# Side-chain changes in a nanobody against a DUF559 protein

The target is a DUF559 domain-containing protein from Enterovirga sp. DB1703.

Target sequence: MTRHEVKVWNWIREVLVPLGFHFRRQVPIGRYVVDFACLKQRLIVELDGEQHGRDPAIEAADRERDRLLSREGYQVLRFTNQDVDRRKIVVLDTILAALRGEWSARNPASPDVRSPYNRAN

Starting nanobody, numbered sequentially like the target: QVQLQESGGGLVQPGGSLRLSCAASGFTFSDSSNRWYRQAPGEEREFVAFITSDGGKTNYADSVKGRFTISRDNGKNTLYLQMNSLKPEDTAVYFCVALHEGLSYSWGQGTQVTVSS

Backbone model:
Amino acid sequence: MTRHEVKVWNWIREVLVPLGFHFRRQVPIGRYVVDFACLKQRLIVELDGEQHGRDPAIEAADRERDRLLSREGYQVLRFTNQDVDRRKIVVLDTILAALRGEWSARNPASPDVRSPYNRAN
Amino acid sequence: QVQLQESGGGLVQPGGSLRLSCAASGFTFSDSSNRWYRQAPGEEREFVAFITSDGGKTNYADSVKGRFTISRDNGKNTLYLQMNSLKPEDTAVYFCVALHEGLSYSWGQGTQVTVSS
């Protein structure tokens, strides 16, 4: 696991697991392996590298992956390493809001979880 | 020390309105998304409304959509819930809820809302 995956896993264990949300790491779902999943709530948490000049083909593959996971009933939250380093409370609050049904990444009006600072009205 | 203090509850007739306030201190309010929850007697606590830290996005329980409005004033460290067209089923203790730097939810003590003829 990367340094950032270790951080997020520790936060999940310290905060989310005691609240009754069971997460697994490196979870096979279909043909994909996801960083973290709460299978009961059908929530996936992925850590992407810093968003800088990503190949359009990689972005298209990510969109297709997300469509397939969504058809299986999963909600996918993506965070950058910068989000993890600088915005711990926002990352955890976004995950908790999704787990508790307070917010959904599948709702077009939901916050932009890839950039906590770029929240559309 | 994290403090959340609700106010504005009371007795109101069906169809009436109330505005709840929650004064926050002891944490960085402007970095936290905030919520209202409610609990009727003998029931579990129920989600009511959610607002992002900058106030840019909101979400509501289906039972209150179109009637309740969550808002915030980061300059005053205050969360609001405007409740219109109140119904007897809205009777509950209302709590404001925040996640702070200690990574746990802090709950206010609650304010009673009673909707009755």

All structures and outcomes here are computed predictions, not experimental measurements.

## Glu101→Gly and Leu103→Ile

Changing Glu101→Gly and Leu103→Ile in the binder's CDR3 is predicted to impair binding. Glu101 only grazes target Ile89, whereas Leu103 rests against the target's helical Val15, Lys88, Ile89 and Leu92. Altered branching or a looser backbone could disturb this fit, but the mutant cannot be placed reliably, and the starting sequence remains the working design.

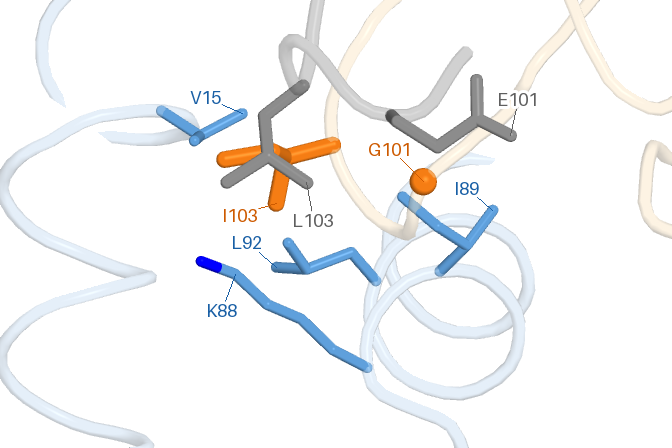
Leu103→Ile and Glu101→Gly on the earlier pose near target Val15, Lys88, Ile89 and Leu92, with old side chains gray, new ones orange and target residues blue. Each close-up shows one of several predicted models, with close polar atoms joined by dashes; a bond that most other predictions lack is treated as absent in the text.

## Lys57→His and Tyr105→Ile

The mutant with Lys57→His in CDR2 and Tyr105→Ile in CDR3 ranks lower. The original lysine lies against target Pro111, and the tyrosine against Leu96 and Arg100. Both replacements have less reach, but with the new pose uncertain, neither can be singled out.

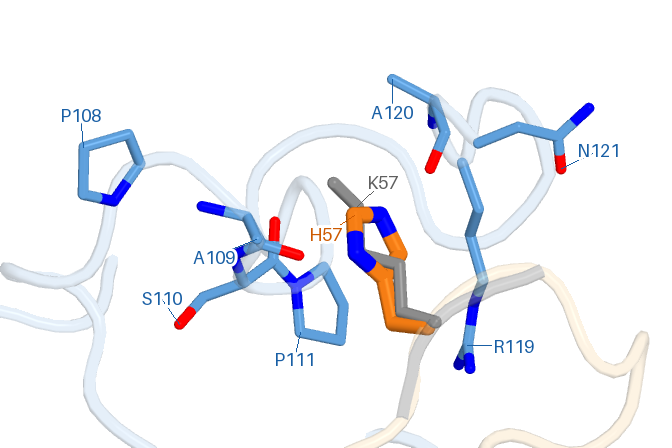
Lys57→His on the earlier pose, near target Ser110, Pro111 and Arg119.

## Arg35→His and Lys57→Gln

Combining Arg35→His with Lys57→Gln is expected to hurt. Arg35, in CDR1, forms salt bridges with target Asp93 and Glu102, which a short, mostly neutral histidine would struggle to keep. The lysine beside target Pro111 changes too, and no dependable pose emerges to separate the effects.

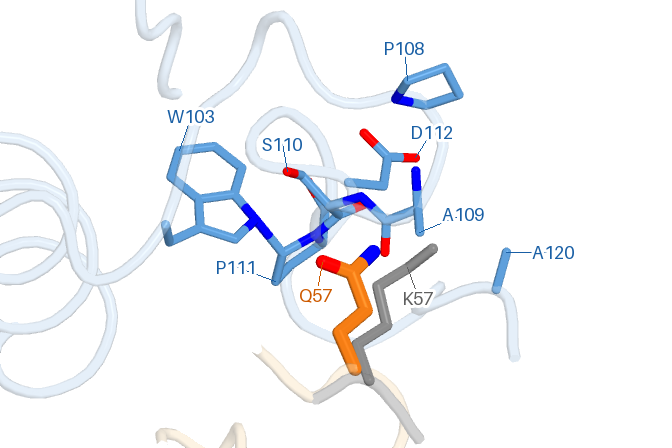
Lys57→Gln on the earlier pose, near target Trp103, Pro111 and Asp112.

## Arg35→Phe and Glu101→Gln

Together, Arg35→Phe and Glu101→Gln are predicted to be damaging. The binder's placement is again uncertain. Phenylalanine cannot pair with the target's acidic Asp93 and Glu102, a likelier cause than altering a glutamate that hardly meets the target, though neither change is tested alone.

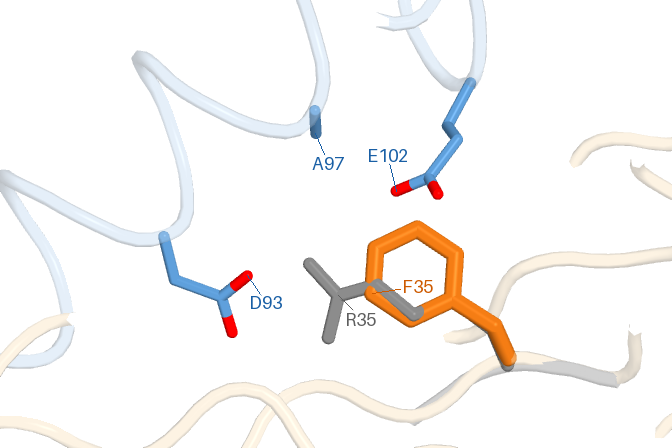
Arg35→Phe on the earlier pose, near target Asp93, Ala97 and Glu102.

## Lys57→Ser

On its own, Lys57→Ser ranks lower and leaves the pose unresolved. Serine lacks the long aliphatic stem available to meet target Pro111, a contact that may matter in the starting design.

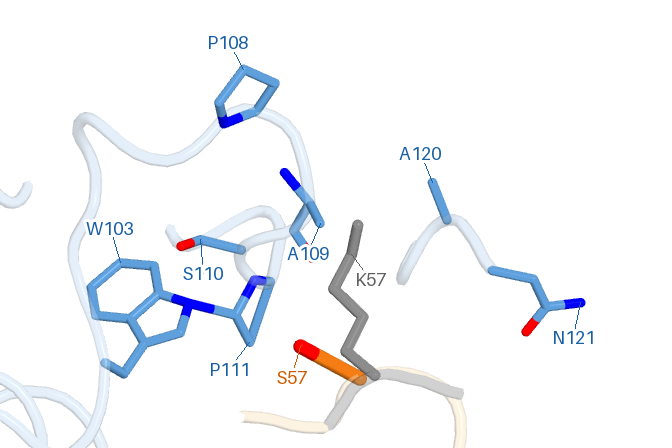
Lys57→Ser on the earlier pose, near target Trp103, Ser110 and Pro111.

## Leu103→Ala

Leu103→Ala is predicted to impair binding. No reliable pose results, but a methyl group probably cannot cover the largely nonpolar patch that leucine occupies at target Val15, Lys88, Ile89 and Leu92. The working design is still the starting sequence.

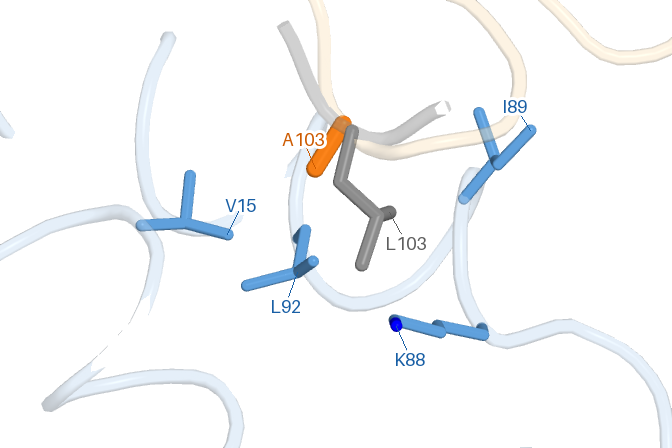
Leu103→Ala, with target Val15, Lys88, Ile89 and Leu92.

## Leu99→Phe

Leu99→Phe, in CDR3, is predicted to improve binding greatly. Leucine contacts Leu92, Asp93 and Leu96 on a target helix; phenylalanine keeps these and extends to Val15. The larger ring plausibly fills this hydrophobic surface more completely. Binder Leu103 gives up its contact with target Leu92, while binder Asn59 settles against target Glu102. This mutant becomes the working design.

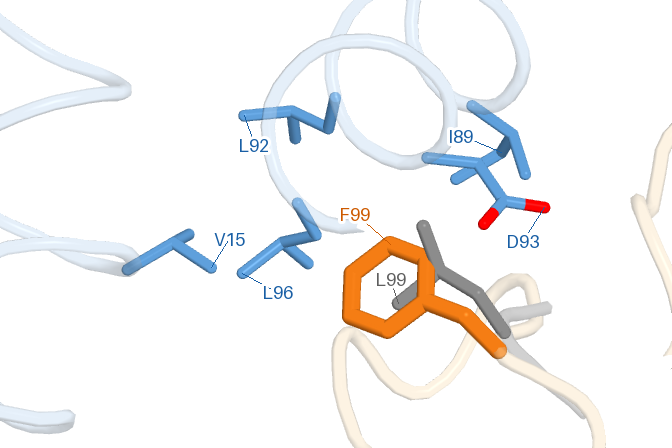
Leu99→Phe, with target Val15, Ile89, Leu92, Asp93 and Leu96.

## Lys57→Ser and Tyr105→Phe

Pairing Lys57→Ser with Tyr105→Phe is expected to help. Residue 57 trades target Pro111 and Pro116 for a glancing contact with Trp103, and Phe105 keeps the tyrosine's place against target Leu96 and Arg100. Binder Asp31 gains a salt bridge with target Arg87, although binder Arg35 now lies near the like-charged target Arg100.

Since Ser57 alone ranked lower earlier, it is tempting to credit Phe105, but the background now includes Phe99 and neither change is isolated in it. Both are carried forward.

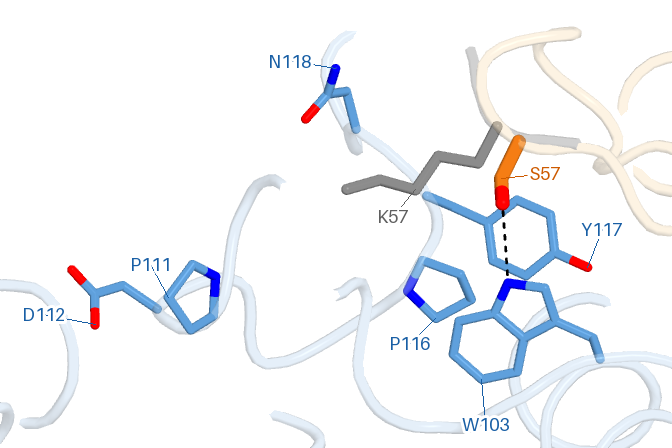
Lys57→Ser, with target Trp103, Pro111 and Pro116.

## Ser53→Tyr and Gly56→Tyr

The CDR2 changes Ser53→Tyr and Gly56→Tyr are predicted to be advantageous. Ser53 contacts only target Tyr117, whereas Tyr53 also reaches Arg87 and Val90, spanning loop and helix. An aromatic ring suits all of these neighbours. Residue 56 has no persistent target contact before or after, so its contribution is unclear. Both tyrosines join the working design.

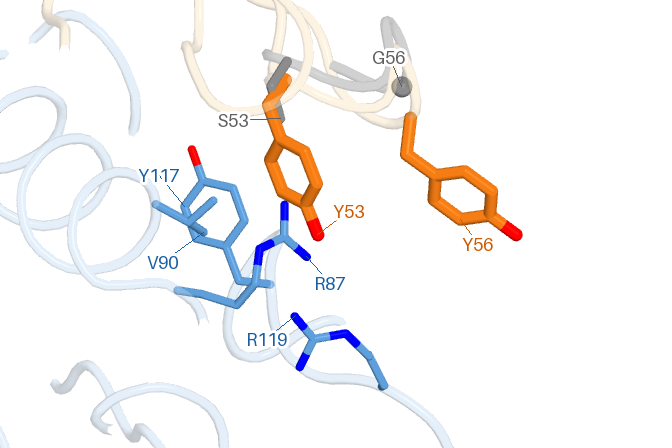
Ser53→Tyr and Gly56→Tyr, with target Arg87, Val90 and Tyr117.

## Tyr53→Gly

Tyr53→Gly ranks lower than the working design. Glycine makes a backbone hydrogen bond to target Tyr117 but loses the ring's packing against Arg87, Val90 and Tyr117. With Tyr56 still present, this suggests that the side chain at 53 contributes in its own right.

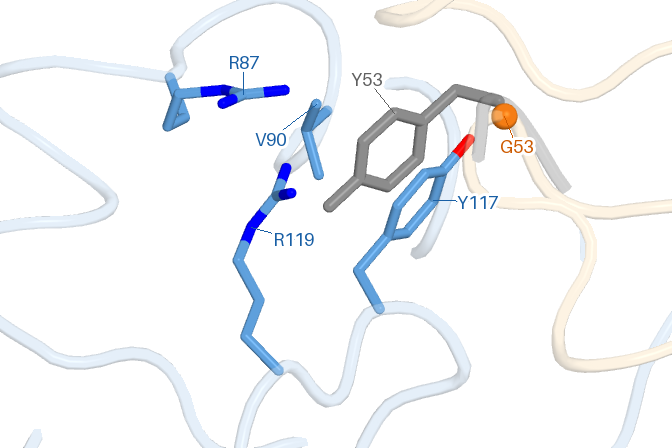
Tyr53→Gly, with target Arg87, Val90 and Tyr117.

## Phe105→Asn

Phe105→Asn is predicted to be severely damaging, and the pose becomes unreliable. A small polar amide is probably a poor substitute for a ring lying across target Leu96 and the long side chain of Arg100.

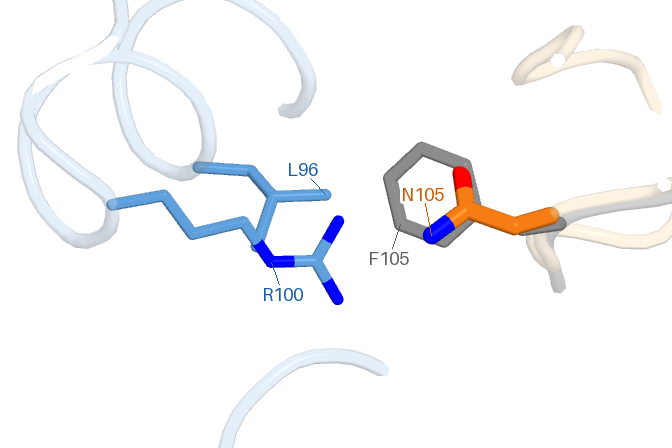
Phe105→Asn, with target Leu96 and Arg100.

## Ser32→Leu and Ser57→Arg

With Ser32→Leu in CDR1 and Ser57→Arg, the mutant ranks far lower. Both serines only skim the target, whereas Leu32 presses against target Ile89 and Arg57 against target Trp103. Binder Ser33 gains a hydrogen bond to target Asp93, but the salt bridge from binder Asp31 to target Arg87 disappears. That loss may outweigh the added packing, though the contacts do not clearly explain so large a drop.

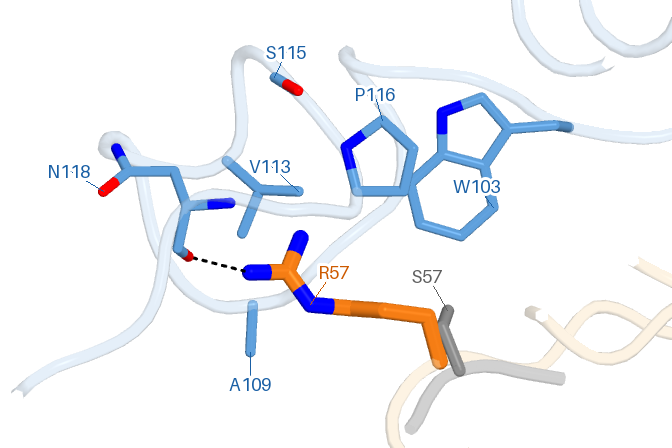
Ser57→Arg, with target Trp103, Val113 and Pro116.

## Tyr53→Ser and Phe105→Tyr

Reverting both Tyr53→Ser and Phe105→Tyr is expected to hurt. Ser53 loses target Arg87 and Tyr117 and only brushes Val90, while Tyr105 retains target Leu96 and Arg100. Binder Asp31 loses its salt bridge and Phe99 a contact with target Ile89, although binder Arg35 is no longer close to target Arg100. The result agrees with the glycine mutant at 53, but an effect of the hydroxyl at 105 cannot be excluded.

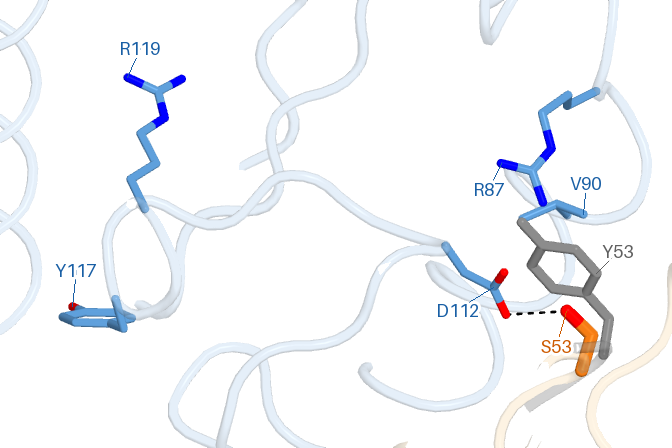
Tyr53→Ser, with target Arg87, Val90 and Tyr117.

## Tyr53→Phe and Phe99→Leu

Tyr53→Phe together with Phe99→Leu is predicted to impair binding sharply. Phe53 keeps all the tyrosine's partners, but Leu99 no longer reaches target Val15 or Ile89, making it the likelier cause. Binder Asp54 gains packing against target Tyr117 and hydrogen bonds to Asn121 and the Asn118 backbone, which apparently do not compensate.

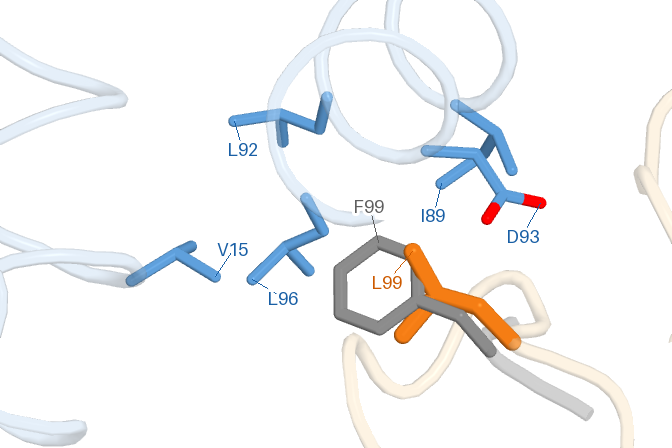
Phe99→Leu, with target Val15, Ile89, Leu92, Asp93 and Leu96.

## Asn59→Thr and Phe105→Met

The mutant carrying Asn59→Thr in CDR2 and Phe105→Met ranks much lower and cannot be placed with confidence. Asn59 hydrogen-bonds to the backbone of target Glu102, which the shorter threonine may not reach. Methionine is hydrophobic but offers target Leu96 and Arg100 no flat ring. Either change could be responsible.

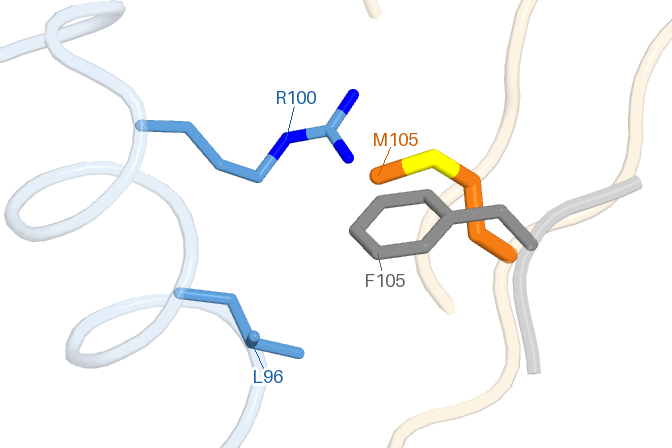
Phe105→Met on the earlier pose, near target Leu96 and Arg100.

## Asn59→Tyr

Asn59→Tyr is expected to hurt considerably. The tyrosine lies against target Trp103 but gives up both the packing on Glu102 and the hydrogen bond to its backbone. A well-placed amide seems to suit this target loop better than extra aromatic surface.

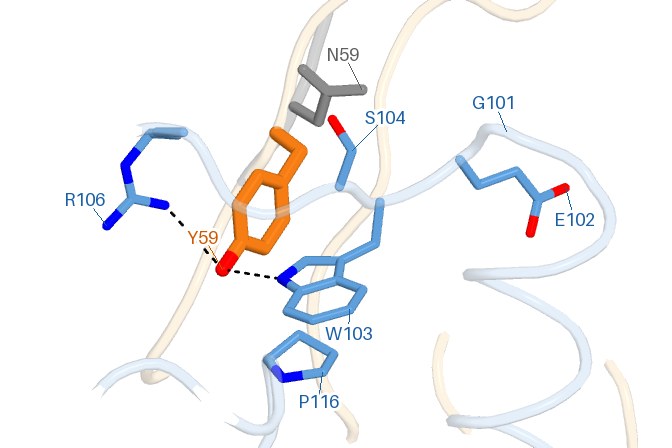
Asn59→Tyr, with target Gly101, Glu102 and Trp103.

## Phe99→Leu

Alone, Phe99→Leu is predicted to be highly damaging. Leucine keeps target Leu92 and Asp93 but loses Val15, Ile89 and Leu96, and a new contact between binder Leu103 and target Lys88 does not make up the difference. This reversion supports the importance of the ring at 99, which stays in the working design.

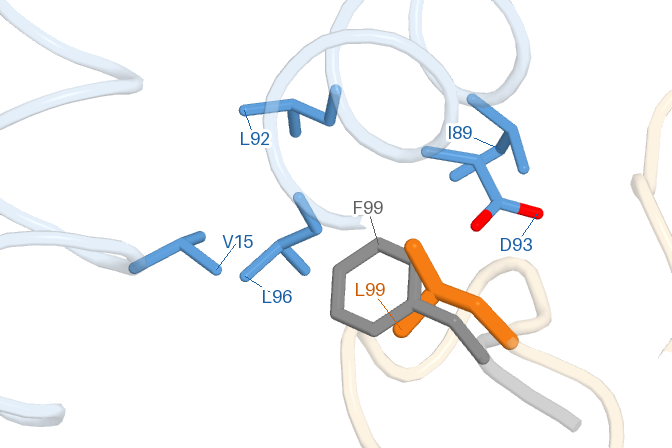
Phe99→Leu, with target Val15, Ile89, Leu92, Asp93 and Leu96.

## What the target wants from a binder

The best design overall carries Ser53→Tyr, Gly56→Tyr, Lys57→Ser, Leu99→Phe and Tyr105→Phe. It ranks far above the start, and its interface is predicted with confidence.

Final nanobody: QVQLQESGGGLVQPGGSLRLSCAASGFTFSDSSNRWYRQAPGEEREFVAFITYDGYSTNYADSVKGRFTISRDNGKNTLYLQMNSLKPEDTAVYFCVAFHEGLSFSWGQGTQVTVSS

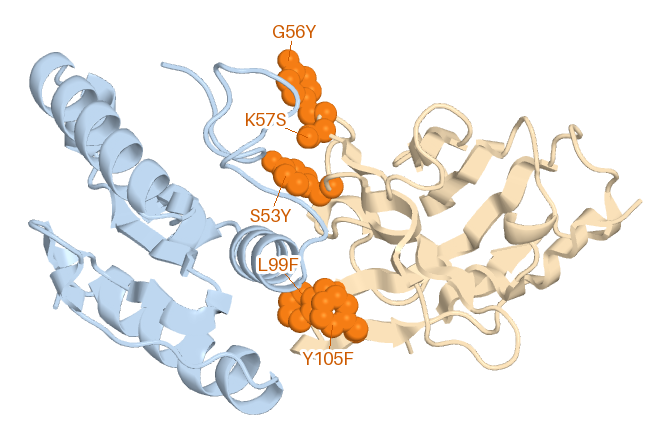
The whole final complex, with the target pale blue, the binder pale orange and the changed side chains as orange spheres.

The predictions favor aromatic side chains on the target's nonpolar helical surface. The clearest case is binder Phe99, covering target Val15, Ile89, Leu92, Asp93 and Leu96. They also favor a ring at binder 105, against target Leu96 and Arg100, and at binder 53, against target Arg87, Val90 and Tyr117. Binder Leu103, which ends up touching only target Val15, is preferred to alanine in the starting design.

Polar contacts complete the modelled interface. Binder Asn59 hydrogen-bonds to the backbone of target Glu102, binder Arg35 pairs with target Asp93 and Glu102, and binder Asp31 with target Arg87. The binder's Tyr37, Phe47 and Phe50 also meet target Glu102. These last three and Asp31 are never varied, and Arg35 only alongside other changes, so their roles are less certain.

The predictions argue against leucine at binder 99, asparagine at 105, glycine at 53, tyrosine at 59, and enlarging 32 and 57 together to leucine and arginine. They favor added bulk where it covers nonpolar target surface without displacing a hydrogen bond or salt bridge.